# Replacements in a minibinder against MTH_386

The target was the uncharacterized protein MTH_386 from Methanothermobacter thermautotrophicus.

Target sequence: MLIMLIQITGIIVVLMALRTLLAQDRAERLLYLNAMSFGISAMIALYVGTAFGAVLATVYFVASTITSNAIAHTLDRVGEEMVIED

Starting binder sequence: HHEHEEEREARLERLRRIREEIAKILGKLVEGIVKELKEEGNEALASFIKALFEGPNEANDTVIAYA

Predicted complex (target, then binder):
């Protein structure tokens, strides 16, 4: 039963990755990346199923969330709205 | 007057809808995972997954706030 949950989580991660590829707004991409980070962290925790797995999942998610927040914060601090297709 | 805000408001509304859609999808996933873990007697991991889920909602709210 846990294998099915891992597979469902993986499908959600893939769907979020596809939405990231299709998104043109950087903030939208960050939204999807945060969801992917959760999905990956959940898969690590479910796959290992131990306290070690929970620690690894926590470290990964915290690192990923800090990165996402720093990117969002940096974009705000620069005060520029940069469009890639400029 | 805020004549140029229509475009910004449309973008923010789209971002909020995406955030809600993500929260809905992840919420359903978390509910299923927590239910299964509790049925297997792994309440510690179930509690961990519940706590972890709060993270993406907070991160996405932060992204929208800086948008």
């Amino acid at each position: 039963m846990l294998i099915m949950l891992i597979q469902i989580t993986g499908i959600i991660v893939v769907l979020m990755a596809l939405r990231t590829l299709l998104a043109q707004d950087r903030a939208e991409r960050l939204l999807y990346l945060n969801a992917m980070s959760f999905g990956i962290s959940a898969m690590i925790a479910l796959y290992v199923g131990t306290a070690f797995g929970a620690v690894l999942a926590t470290v990964y998610f915290v690192a990923s969330t800090i990165t996402s927040n720093a990117i969002a914060h940096t974009l705000d601090r620069v005060g520029e709205e940069m469009v890639i297709e400029d | 007057h805020h004549e140029h805000e229509e475009e910004r408001e449309a973008r923010l509304e789209r971002l909020r809808r995406i955030r809600e859609e993500i929260a809905k999808i992840l919420g359903k996933l978390v509910e299923g995972i927590v239910k299964e873990l509790k049925e297997e007697g792994n309440e510690a991991l179930a509690s961990f997954i519940k706590a972890l889920f709060e993270g993406p909602n907070e991160a996405n709210d932060t992204v929208i706030a800086y948008a």

All structures and effects on binding described here were computed, and none was checked by experiment.

Mutant 1. Replacing E with D at position 21 and V with K at position 30, both in the binder's first helix, left predicted affinity about level with the starting design, which remained the parent. E21 had formed a salt bridge with target R19, which the shorter aspartate did not maintain. V30 had rested against target F38, whereas lysine found no lasting partner. Either these contacts mattered little, or new ones near the binder's N terminus made up for them.

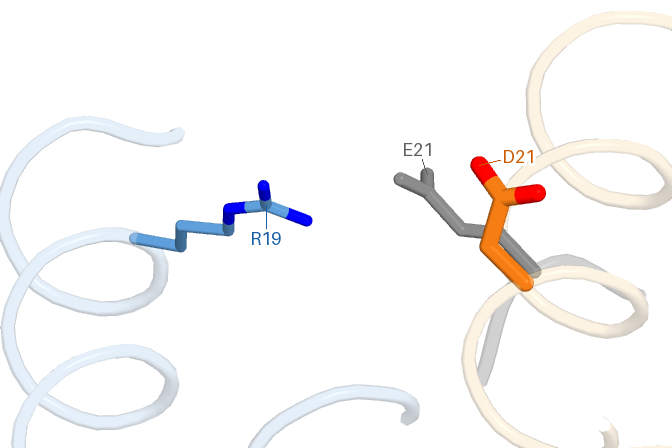
E to D at position 21 is shown with target R19, with the old side chain in gray, the new one in orange and the target in blue. Here and below, any dashes link polar atoms that lie close in one sampled model; the text goes by what most predictions agree on, which may be fewer bonds.

Mutant 2. I to F at position 18 and A to Q at position 59 were together predicted to impair binding severely, so the parent was kept. I18 had nestled among target E28, L31 and Y32, while A59, in the second helix, had touched target N34. Both new side chains were larger, making crowding plausible, but the mutant could not be placed reliably on the target, and neither replacement could be blamed alone.

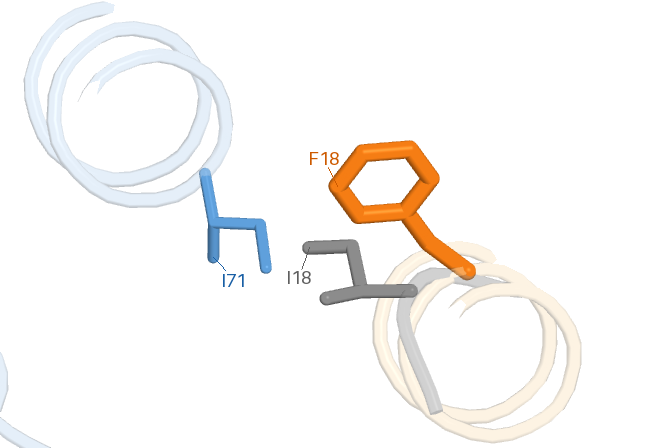
I to F at position 18 is shown with target I71, with the old binder laid onto the new pose.

Mutant 3. L to I at position 52, in the second helix, made little difference in silico and was not retained. Leucine had reached target F38, S41 and F61. Isoleucine, which branches closer to the backbone, reached only F38, and the neighboring binder residue F53 lost its own contact with that ring. Binder I22 gained a contact with target A35, perhaps offsetting the thinner packing.

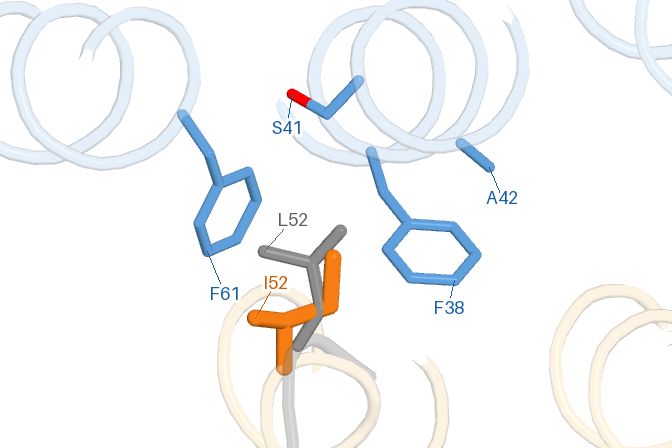
L to I at position 52 is shown with target F38, S41, A42 and F61.

Mutant 4. With L to Q at position 26 and V to F at position 63, predicted affinity fell, and the parent stayed. In the first helix, L26 had covered target A35 and F38; in the second, V63 had fitted against target A27, L30 and L31. A polar amide might suit the first hydrophobic patch poorly, and a ring might overfill the second. The modeled pose was too uncertain to support either explanation.

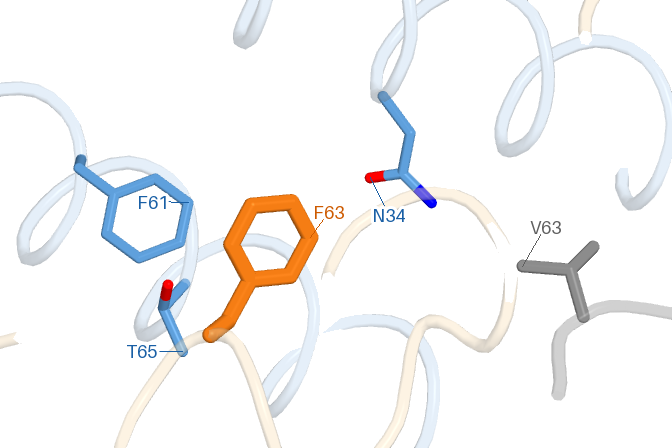
V to F at position 63 is shown with target N34, F61 and T65, with the old binder superimposed on the new pose.

Mutant 5. The combination of I to G at position 33 and L to W at position 52 performed much like the parent in silico and was set aside. I33, in the first helix, had lain against target L5 and L46, whereas glycine only grazed L5. Tryptophan kept leucine's contacts with target F38 and S41, lost F61, and spread to A42, A45, A54, A57 and T58, forming a hydrogen bond with the threonine. A gain at one position may have balanced a loss at the other, but neither was examined separately.

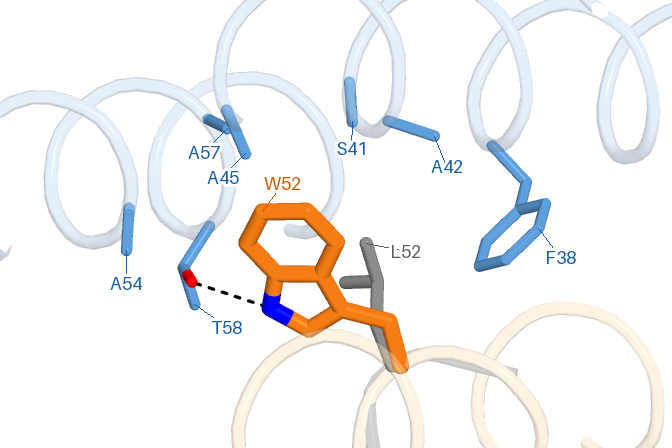
L to W at position 52 is shown with target F38, S41, A42, A45, A54, A57 and T58.

Mutant 6. V to F at position 63, paired with Y to F at position 66, was expected to hurt binding, and neither was carried forward. Y66, near the end of the second helix, had met target A72, H73 and D76, a partly polar surface that might favor its hydroxyl group. The new contacts could not be modeled with confidence. Sharing F63 with mutant 4 cast suspicion on that ring, though it did not establish the cause.

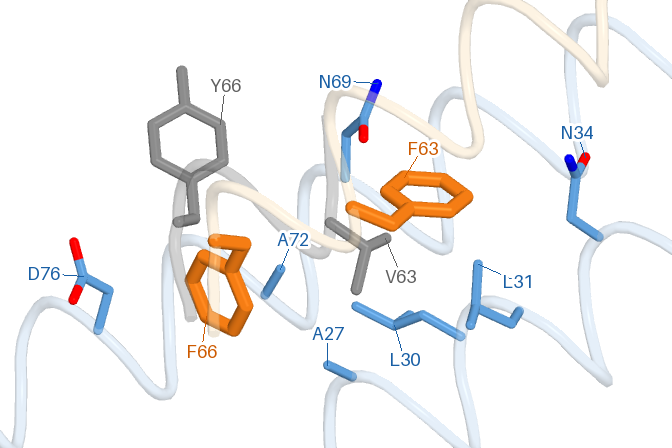
V to F at position 63 and Y to F at position 66 are shown with target A27, L30, L31, N34, N69, A72 and D76.

Mutant 7. A to G at position 44 and P to F at position 56, both in the second helix, were predicted to improve binding, and this mutant became the parent. Position 44 had no stable target contact in either form. P56 had touched target F38 and F61, and phenylalanine extended that reach to N34 and A35. Fuller packing, or removal of a proline that could strain the helix, may have helped, although a contribution from G44 could not be excluded.

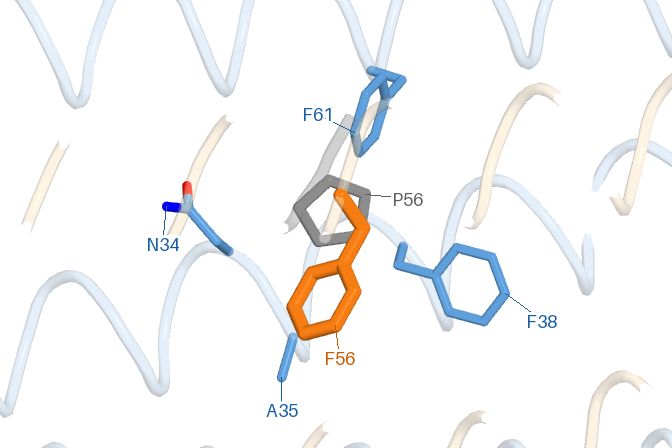
P to F at position 56 is shown with target N34, A35, F38 and F61.

Mutant 8. After F to Q at position 56, predicted affinity rose again, giving a new parent with G44 and Q56. Glutamine met the same target residues as phenylalanine, namely N34, A35, F38 and F61. Nearby, binder A59 regained contact with target N34, while farther away binder L29 lost target I8. The unchanged partners at position 56 offered no clear explanation, but a slimmer, more flexible side chain may have settled more easily among them.

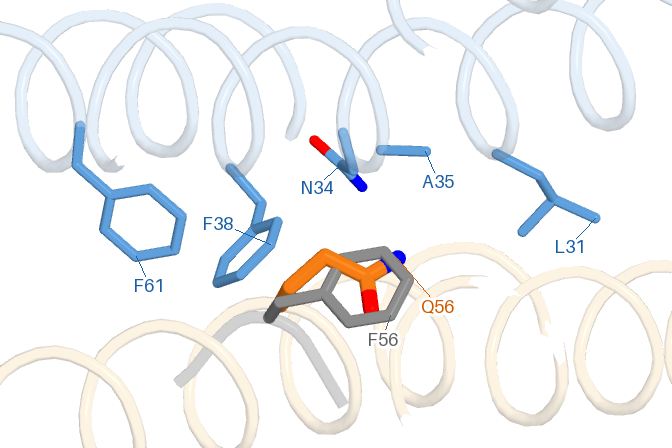
F to Q at position 56 is shown with target L31, N34, A35, F38 and F61.

Mutant 9. V to Y at position 30 was expected neither to help nor to hurt, so valine stayed. Despite its size, tyrosine only brushed target F38, against which valine had packed. Binder I49 picked up a contact with that ring, and binder L52 with target A42. Together with mutant 1, this suggested that position 30 tolerated quite different side chains.

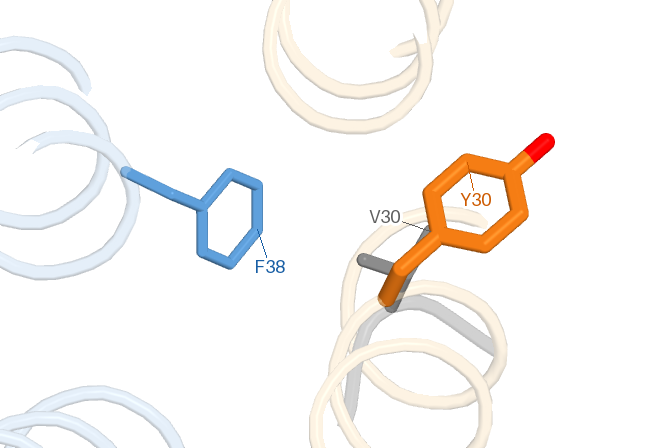
V to Y at position 30 is shown with target F38.

Mutant 10. G to A at position 44 and K to E at position 50 left predicted binding essentially unchanged, and the parent was retained. Neither of these second-helix positions engaged the target steadily, before or after. Restoring alanine at no apparent cost hinted that glycine had mattered little in mutant 7, provided the charge reversal at position 50 was not masking an effect.

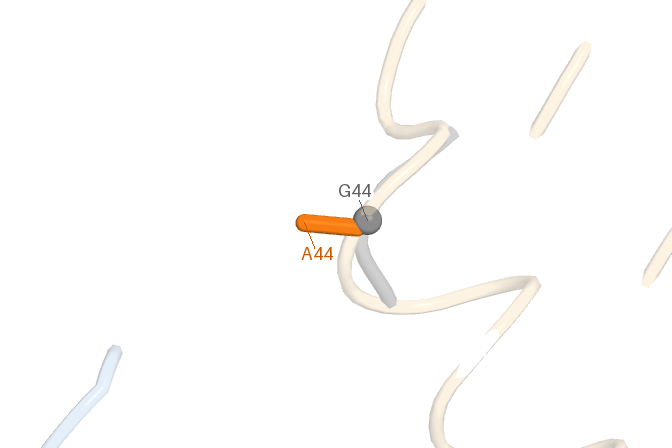
G to A at position 44 is shown, with no target residue close enough to be drawn.

Mutant 11. Carrying Q to N at position 56 and V to F at position 63, this mutant underperformed in silico and was dropped. Asparagine, one carbon shorter than glutamine, held on to target F38 and F61 but no longer reached N34 or A35. F63 kept target L30 and L31, left A27, and extended to N34, S68 and N69. Binder L15 and I64 both lost target L31, suggesting disturbed packing around that leucine. Either replacement could have been responsible.

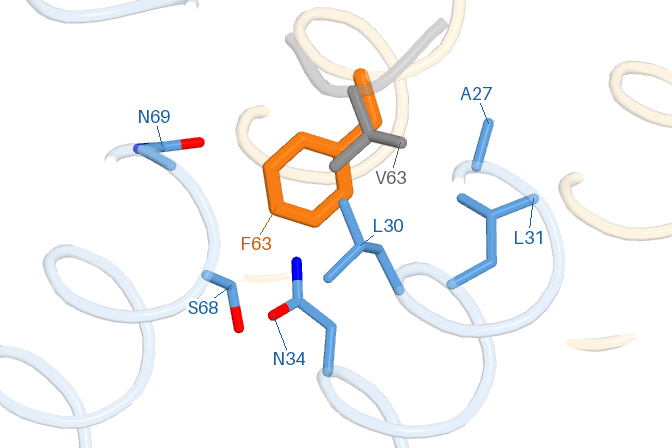
V to F at position 63 is shown with target A27, L30, L31, N34, S68 and N69.

Mutant 12. Q to L at position 56 roughly matched the parent in predicted affinity, and glutamine was kept. Leucine preserved the contacts with target N34 and F38 while giving up A35 and F61. Because a nonpolar side chain served about as well as the amide, size and flexibility seemed more important here than polarity.

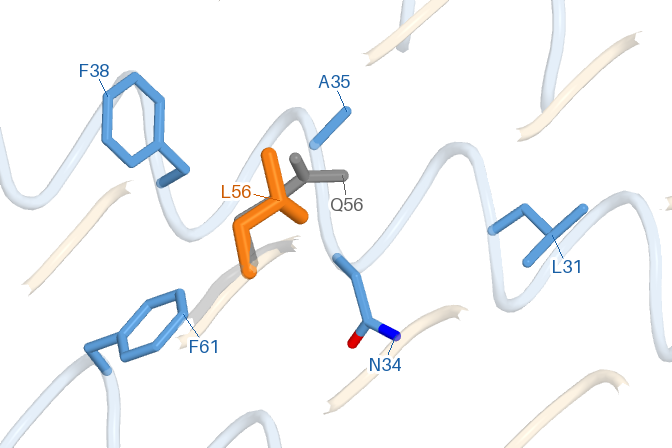
Q to L at position 56 is shown with target L31, N34, A35, F38 and F61.

Mutant 13. K to E at position 50 and A to N at position 59 were predicted to improve binding greatly, and both passed into the new parent. Position 50 still lacked a steady target partner. Like alanine, N59 lay against target N34 and T65, but its amide added a hydrogen bond to T65 that a methyl group could not make. Since E50 had brought no evident benefit in mutant 10, this polar pairing was the likelier explanation, although N59 was never tried alone.

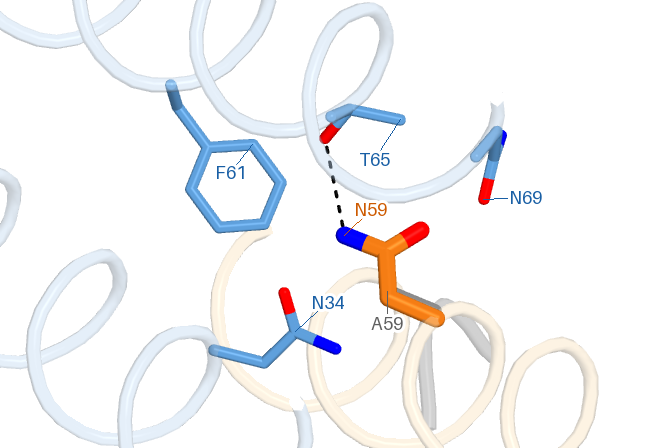
A to N at position 59 is shown with target N34, F61, T65 and N69.

Mutant 14. With Q to H at position 56, predicted affinity fell slightly, and the parent stood. Histidine kept target N34 and F38 but exchanged A35 for F61, while binder N59 lost its contact with target N34. The rigid ring may have fitted this spot less comfortably, consistent with the earlier preference for glutamine over phenylalanine.

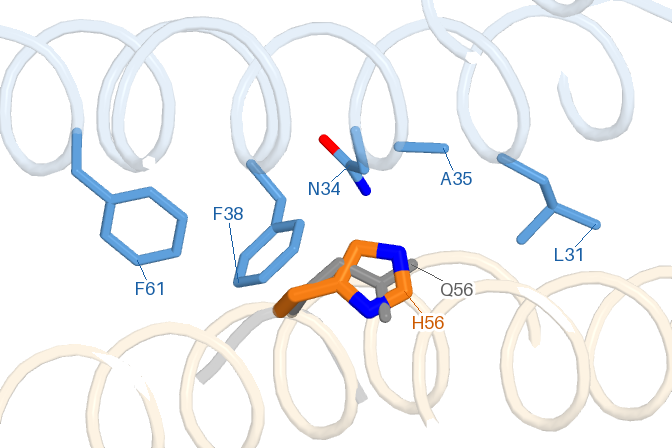
Q to H at position 56 is shown with target L31, N34, A35, F38 and F61.

The best design overall was mutant 13, which far outperformed the starting binder in silico and had a confidently modeled interface. It carried A to G at position 44, K to E at position 50, P to Q at position 56 and A to N at position 59.

Final binder sequence: HHEHEEEREARLERLRRIREEIAKILGKLVEGIVKELKEEGNEGLASFIEALFEGQNENNDTVIAYA

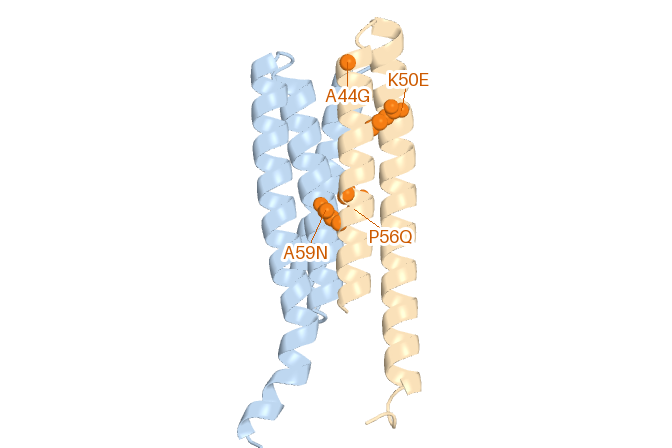
The whole final complex is shown with the target in pale blue, the binder in pale orange and the side chains that differ from the start as orange spheres.

For this target, the predictions favored a broad hydrophobic face with polar groups placed opposite polar partners. Binder L15, I18, I22 and V63 surrounded target L31, while binder L26, L52 and F53 gathered around target F38. Binder R11 and R14 formed salt bridges with target D25 and E28, and binder N60 hydrogen-bonded to target N34, although those binder positions were never varied.

The clearest preferences lay in the second helix. Position 56 did best with a medium-sized, flexible side chain such as glutamine or leucine, and position 59 appeared to favor asparagine within hydrogen-bonding reach of target T65. Positions 21 and 30 seemed tolerant, and position 52 accepted other hydrophobic residues. The predictions argued against rings at position 56. With less certainty, because these replacements always came in pairs, they also disfavored phenylalanine at positions 18, 66 and especially 63, glutamine at positions 26 and 59, and asparagine at position 56.